User: The target is the DUF4156 domain-containing protein from Weeksellaceae, and the binder is a nanobody; both chains are numbered sequentially.
Target sequence: MRYILPFTVLFLASCESSNDKCDCTQQRWERTAEYQGTSQTIVAATPWSGMGTEEPIGSNDCSLDGSLASAGVQTSTVLPNGNTRKEEYEYRITCY
Starting nanobody: QVQLVESGGGLVQAEGSLRLSCLVSGDTSSFRGMGWYRQAPGKQREFVARIRNGGRTDYADSVRGRFTISKDNSKKTLYLQMGSLQPEDTAVYYCRLWGSGDYWGQGTQVTVSS

Folding the sequences together gives this model.
């Protein structure tokens, strides 16, 4: 003989409004950096500059804010003194 | 439908200060943030500062510590307080609004003499 216990669970899902969706963009940032020889030691660098306009990305994930979409070196030049000058870039994500 | 009008530009000596204003008119209910860009002759337009809804601010490295962005919602006005100005800050400064559309002002000239 099996007992079936009636169980009534009343879920009042009074969902408090979640935060609004974020509109995330990316923007190219650039600098010029000089490295000692071929090492990773920076001898001099310009400030990073945000170039052009922000472009929408296909994500509304607010946790992406402040992260990089991509980064790299546009050009790399060996200078007469043996140091290396790099034109560097980052695509930085901002979420609104 | 939304209009942005910059003012407060002018000629100032190096190390001087200037305050830019951006008057926003129209329906702003959908915007997420406001900010400033600048463009010097022969250069690409570059980011200067922004203030997001909720008050978070971001600055370009070259202006951090010298410029302060703020807004007055009752006056629908965005401000850029510029201090310790240098000749490299010479540019046309544009107000921008991020939201469901992309809006720009016509720009205001800032000229910093050495």
Everything said here about structure or binding is computed by a model, and none of it has been measured. Does G33D, in CDR1, impair binding of this nanobody to the target?

Model: Yes, predicted binding is heavily impaired, so the starting design stays the incumbent. G33 makes only a light contact with the target's Y96. With D33 the model no longer settles on a way for the two proteins to dock, so there are no new contacts to read. A likely reason is that a charged, larger side chain suits the space beside that aromatic ring poorly.

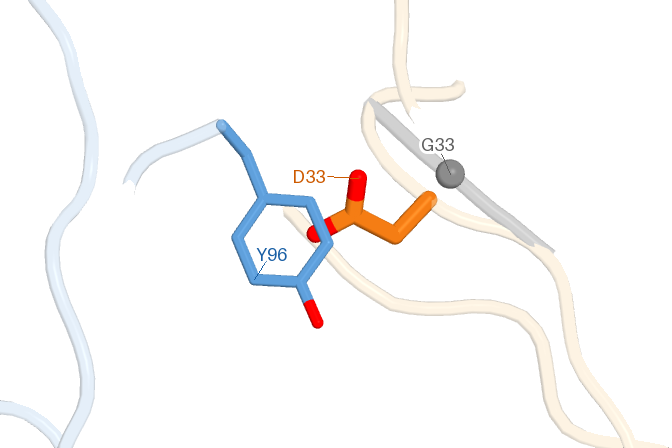
Close-up of G33D laid onto the earlier design's pose, with the old residue in gray, the new side chain in orange and the target's Y96 in blue. In every panel, a dashed line is a polar contact in that particular model; the text follows the consensus of the predictions, so the two can differ.

User: Next, G33F in CDR1 together with R52K and R56S in CDR2. Where does that variant land relative to the incumbent?

Model: Far below it, by prediction, and none of the three mutations is kept. In the incumbent, R52 forms a salt bridge with the target's D65, hydrogen-bonds to the backbone of C95 and packs against Y96, while R56 also forms a salt bridge with D65. The variant has no reliable docked arrangement. S56 has no charge to offer D65, which may contribute, but K52 stays positive and F33 is much bulkier than glycine. The mutations came together, so the blame can't be divided.

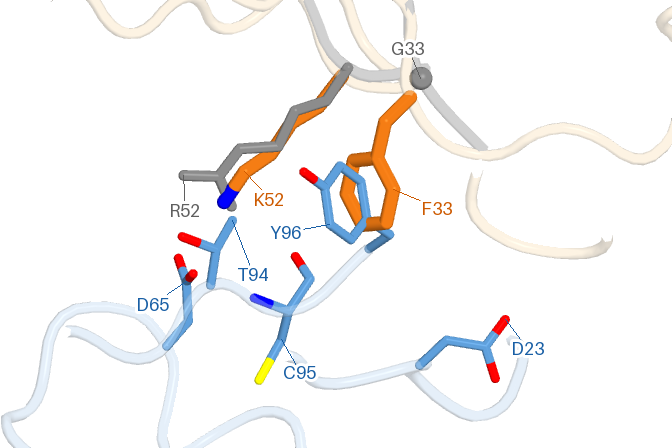
Close-up of R52K and G33F laid onto the earlier design's pose, with the target's D23, D65, T94, C95 and Y96.

User: Real talk, is the trio G33H in CDR1, W98L in CDR3 and G101S in CDR3 bad news for binding?

Model: Yes, predicted binding suffers badly, and the incumbent stands. W98 both hydrogen-bonds to and packs on the target's Y96, the same residue G33 lightly touches; G101 has no lasting contact. The model finds no dependable placement for the variant. L98 could still offer a greasy surface but not a side-chain hydrogen bond, and H33 adds bulk where there was none. Either change might matter, and this design can't separate them.

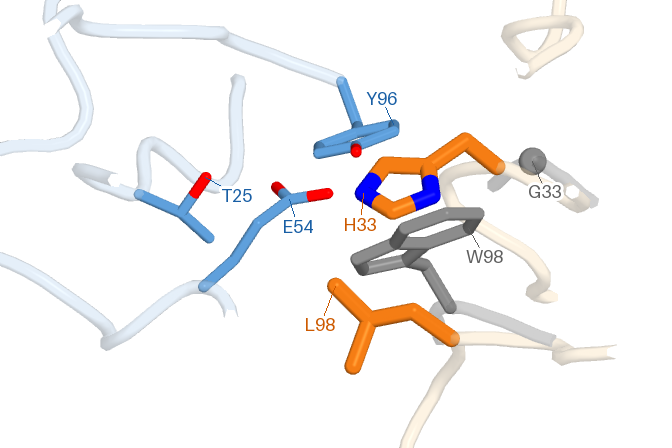
Close-up of W98L and G33H laid onto the earlier design's pose, with the target's T25, E54 and Y96.

User: Does R50Y, a single mutation in CDR2, impair binding?

Model: Yes, the prediction is a large loss, and R50 is retained. That arginine forms a salt bridge with the target's E54, and it hydrogen-bonds to and packs on T94 and Y96. With Y50 the docking becomes too uncertain to interpret. Tyrosine can pack and hydrogen-bond, but it has no positive charge to pair with E54, which is the likeliest weakness.

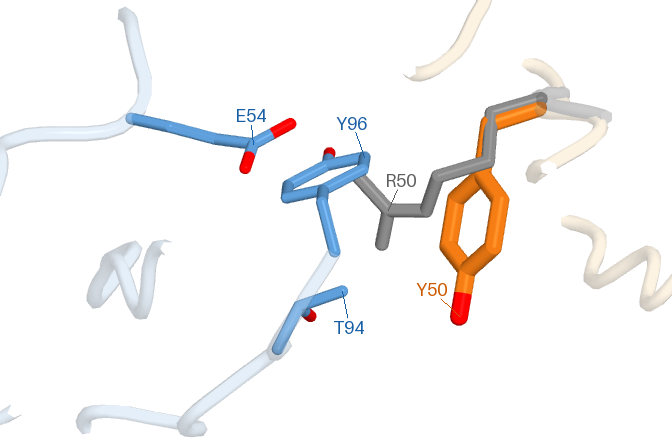
Close-up of R50Y laid onto the earlier design's pose, with the target's E54, T94 and Y96.

User: Where does the combination G33I in CDR1, N53R in CDR2 and W98L in CDR3 land relative to the incumbent?

Model: Far below it in the predictions, so nothing carries forward. G33 and W98 both meet the target's Y96 in the incumbent, whereas N53 has no steady partner. The variant's pose is unresolved, leaving its contacts unknown. I33 puts a bulky, branched side chain where glycine had none, a plausible source of trouble, though its companions keep that from being proven here.

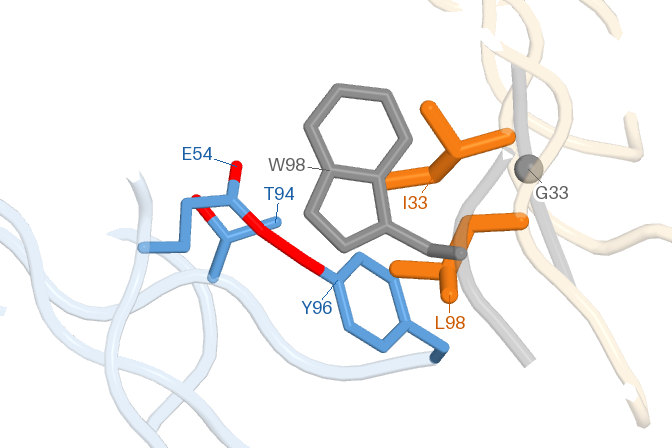
Close-up of W98L and G33I, with the target's E54, T94 and Y96.

User: Real talk, is R32K plus G33A, both in CDR1, with R50Y in CDR2 bad news for binding?

Model: Yes, predicted binding drops sharply, and the incumbent is unchanged. R32 forms a salt bridge with the target's D23, hydrogen-bonds to the backbone of K21 and packs on D23 and Y96. K32 keeps the positive charge, and A33 is a small addition. Y50, however, removes the charge that faces E54, and R50Y alone already produced a large predicted loss. That makes it the prime suspect, while the CDR1 mutations remain unjudged. Once again, the model offers no trustworthy pose.

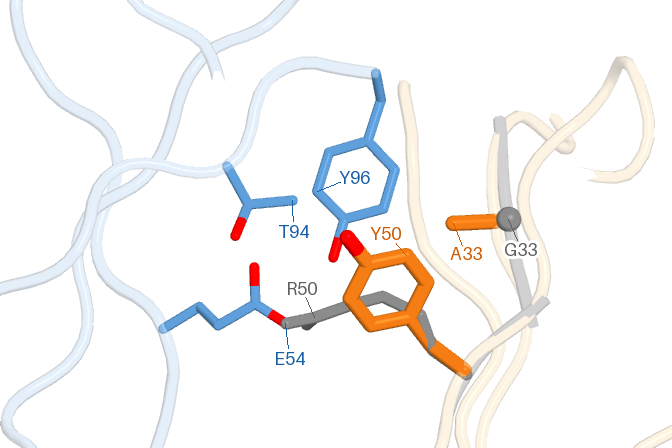
Close-up of R50Y and G33A laid onto the earlier design's pose, with the target's E54, T94 and Y96.

User: Does W98L on its own, in CDR3, impair binding?

Model: No, it improves predicted binding, and L98 joins the incumbent. W98 packed on the target's Y96 and hydrogen-bonded to it; L98 keeps the packing and gives up the hydrogen bond. The inference is that a smaller, greasy side chain is enough against this aromatic residue, and that the lost hydrogen bond was not essential. It also means W98L alone doesn't account for the failures of the earlier groups that contained it.

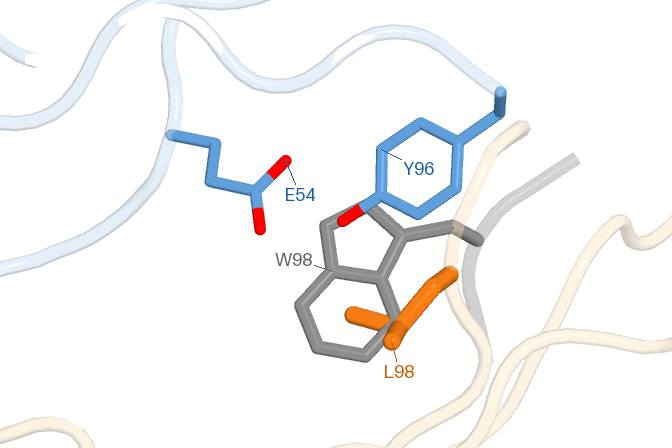
Close-up of W98L, with the target's E54 and Y96.

User: With L98 in place, where does R52L, in CDR2, land relative to the incumbent?

Model: Far below it, by prediction, so R52 stays. The arginine's salt bridge with the target's D65 and its hydrogen bond to the backbone of C95 are both beyond leucine's chemistry. L52 could in principle still pack near Y96, but the model cannot place the complex with any assurance. Losing charge and polarity together is the probable problem.

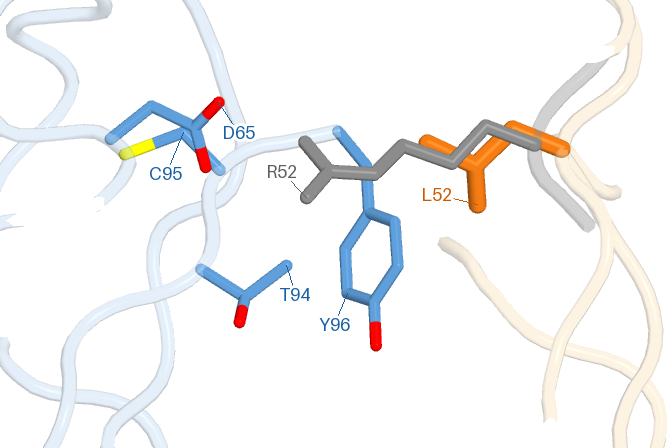
Close-up of R52L, with the target's D65, T94, C95 and Y96.

User: Real talk, is N53R, the neighboring CDR2 mutation, bad news for binding?

Model: No, it's neutral news: the prediction is about the same, and the incumbent keeps N53. Neither N53 nor R53 has a lasting contact with the target, which fits the flat result. The binder's Y37 gains a hydrogen bond to the target's E54, with no clear benefit. This also sharpens an earlier result. N53R with W98L is tolerated, yet adding G33I to that pair goes with a large predicted loss, which points to isoleucine at position 33.

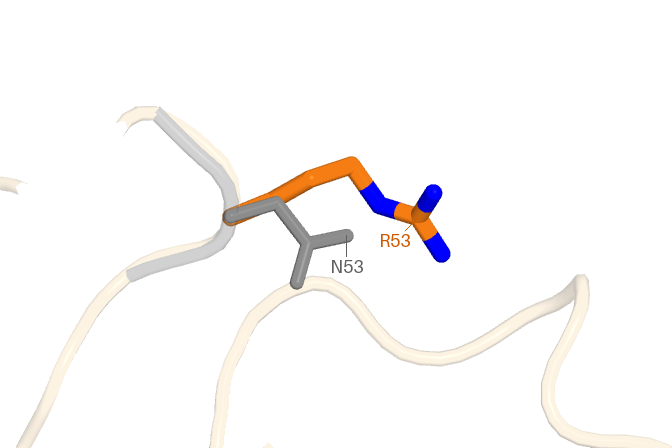
Close-up of N53R, with the old binder laid onto the new pose and no target residue close enough to be drawn.

User: Does R50N, in CDR2, impair binding?

Model: Yes, predicted binding is greatly impaired, and R50 remains. Asparagine is polar and can hydrogen-bond, but it is shorter than arginine and uncharged, so it can't replace the salt bridge with the target's E54. No convincing docked arrangement emerges. Together with R50Y, this suggests that polarity alone isn't enough at position 50 and that the positive charge matters.

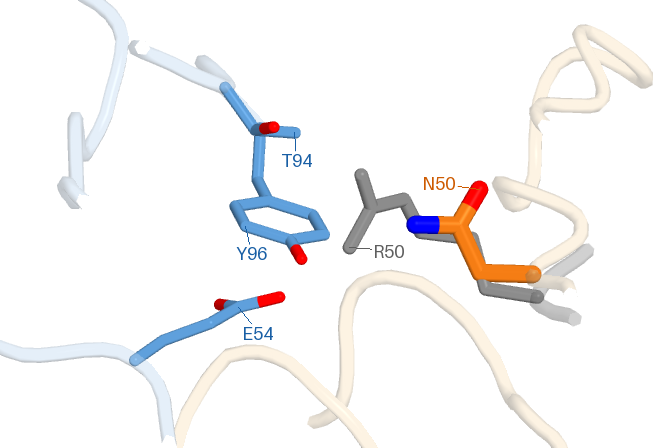
Close-up of R50N, with the target's E54, T94 and Y96.

User: Where does R52N, also in CDR2, land relative to the incumbent?

Model: Far below it, on the model's reckoning, and the mutation is dropped. R52 pairs with the target's D65, hydrogen-bonds to the backbone of C95 and packs on Y96. N52 retains some hydrogen-bonding ability but not the charge, and the predicted docking falls apart into uncertainty. As leucine fared just as poorly, the shared loss of positive charge opposite D65 is a reasonable explanation.

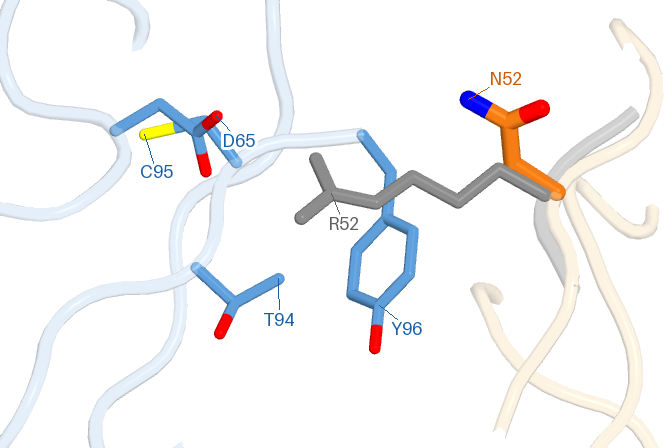
Close-up of R52N laid onto the earlier design's pose, with the target's D65, T94, C95 and Y96.

User: Real talk, is R56Y, at the far end of CDR2, bad news for binding?

Model: Yes, predicted binding suffers greatly, so R56 stays. Here the contacts can be read. R56 has a salt bridge with the target's D65, whereas Y56 finds no stable partner. Elsewhere, R52 picks up packing on T94, but R50 loses its hydrogen bond to Y96. A neutral tyrosine can't satisfy the acidic D65 as arginine does, which probably explains much of the loss.

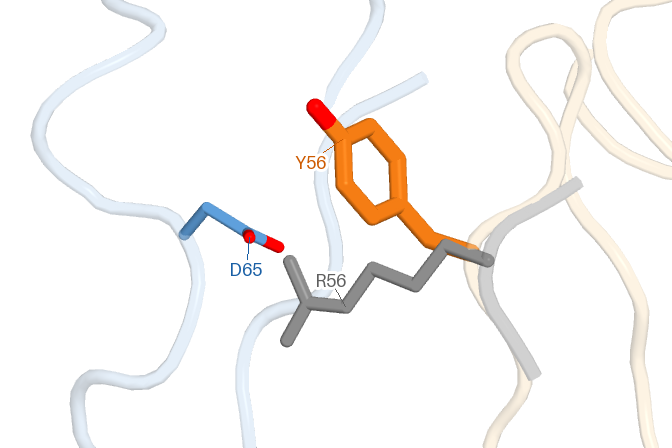
Close-up of R56Y, with the target's D65.

User: Does the set R32K in CDR1 with R96E and G99S in CDR3 impair binding?

Model: No, predicted binding improves, and all three mutations enter the incumbent. K32 keeps the salt bridge with the target's D23 and the packing on Y96, but loses R32's hydrogen bond to the Y96 backbone. S99 now packs on Y96, where G99 only grazed it and D23. R96 had just a slight contact with T53, and E96 has no steady one; W104 also loses its packing on T53. These mixed changes don't clearly explain the gain, and no single mutation can claim it.

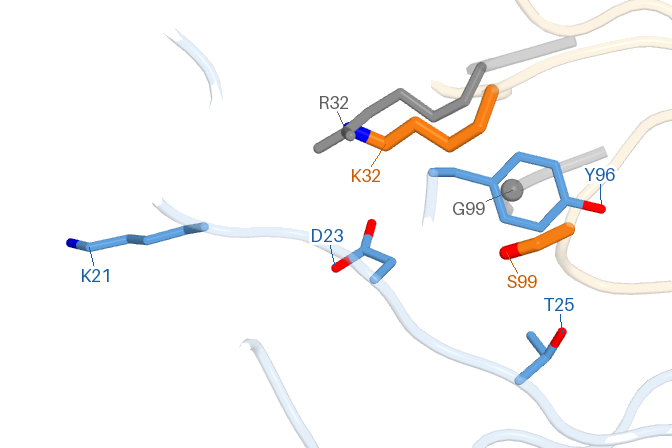
Close-up of R32K and G99S, with the target's K21, D23, T25 and Y96.

User: From that new incumbent, where does G33A, in CDR1, land?

Model: Above it, by prediction, and A33 is carried forward. G33 had no steady contact in this background, while A33 packs on the target's Y96. K32 also gains packing on D23, Y37 on T53 and D61 on P47. Against that, R50 loses its hydrogen bond to T94 and its packing there, and S99 loses its packing on Y96. A small nonpolar side chain seems to suit the spot beside Y96.

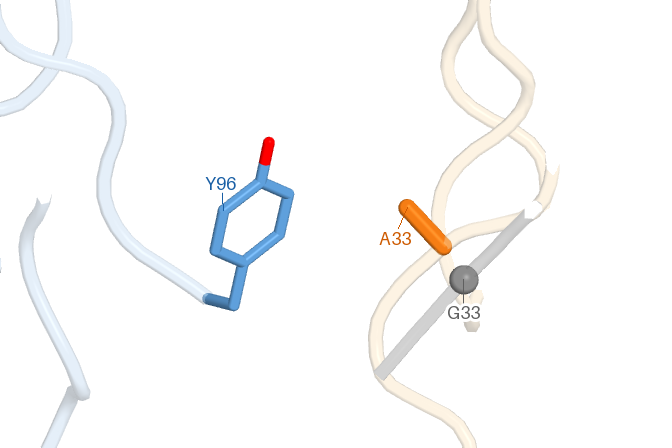
Close-up of G33A, with the target's Y96.

User: Real talk, is K32R plus A33G in CDR1, with R52D in CDR2, bad news for binding?

Model: Yes, predicted binding suffers severely, and the incumbent holds. R32 and G33 both appeared in earlier designs that docked credibly, so D52 draws the most suspicion. It swaps the positive partner of the target's D65 for a negative one, and like charges repel. That remains an inference, because the mutations were made together and the variant has no pose clear enough to examine.

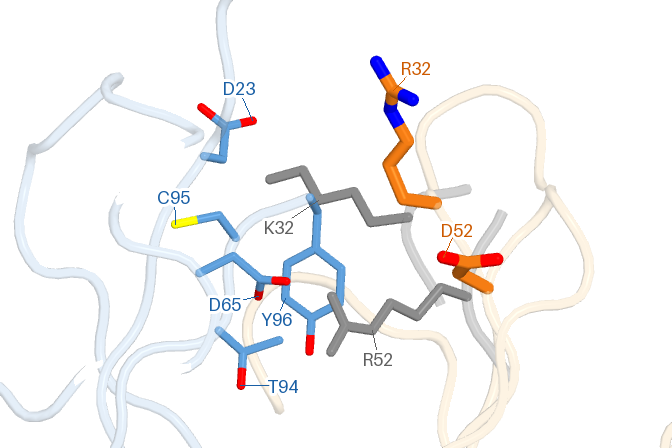
Close-up of K32R and R52D laid onto the earlier design's pose, with the target's D23, D65, T94, C95 and Y96.

User: Does K32S plus A33L in CDR1, with Y59V in CDR2, impair binding?

Model: Yes, a large loss is predicted, and the incumbent is kept. S32 can't form K32's salt bridge with the target's D23, and L33 is bulkier than the alanine that packs on Y96. Y59 has only a marginal contact with W29, so its replacement looks less telling. With no settled pose, the shares of blame stay open.

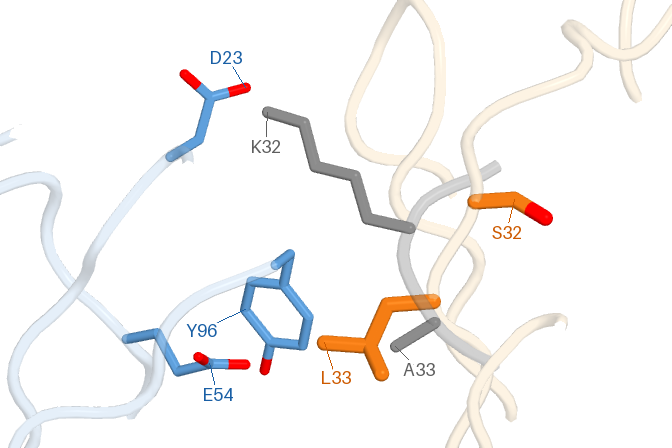
Close-up of K32S and A33L laid onto the earlier design's pose, with the target's D23, E54 and Y96.

User: Which design finishes as the best overall?

Model: The one carrying R32K, G33A, R96E, W98L and G99S. It is predicted to bind far better than the starting nanobody, and the model is confident in its interface.
Final nanobody: QVQLVESGGGLVQAEGSLRLSCLVSGDTSSFKAMGWYRQAPGKQREFVARIRNGGRTDYADSVRGRFTISKDNSKKTLYLQMGSLQPEDTAVYYCELLSSGDYWGQGTQVTVSS

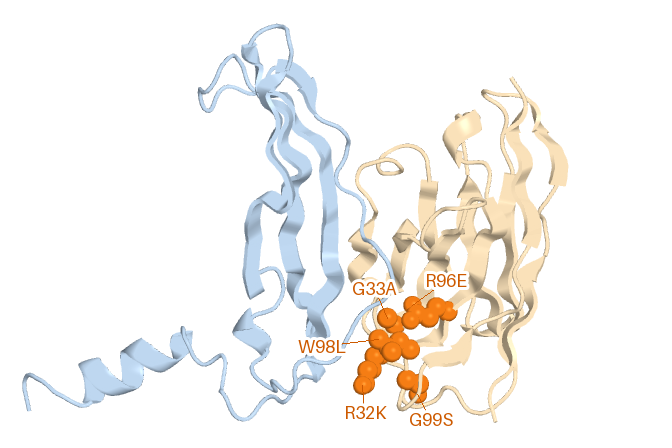
The whole final complex, with the target in pale blue, the binder in pale orange and the side chains that differ from the start as orange spheres.

User: So what does this target want from a binder?

Model: The predictions favor positive charge facing its acidic residues. In CDR2, keep R50 for E54, and R52 and R56 for D65. Neutral replacements tested alone at each of these positions bring large predicted losses, and an acidic residue at 52 looks risky too. Whether lysine could serve at 52 is unresolved, since R52K was only tried in a group. In CDR1, position 32 should probably stay positive to pair with D23; both arginine and lysine appear in credible designs, and neither is proven superior.

Around the target's Y96, the predictions favor modest, nonpolar side chains: alanine at 33 and leucine at 98. Avoid aspartate at 33, and be wary of anything bulky there. Isoleucine looks harmful, while phenylalanine, histidine and leucine failed only in company.

The framework contributes as well. The backbones of R45 and F47 hydrogen-bond to those of G52 and G50, F47 packs on W29 and G50, and D61 hydrogen-bonds to the backbone of W48. None of these binder positions was varied, so preserving them is the cautious choice.

Position 53 seems indifferent to asparagine or arginine. E96 and S99 belong to the best design, but their separate value is unknown, and E96 sits near the like-charged E54, so it's worth testing alone.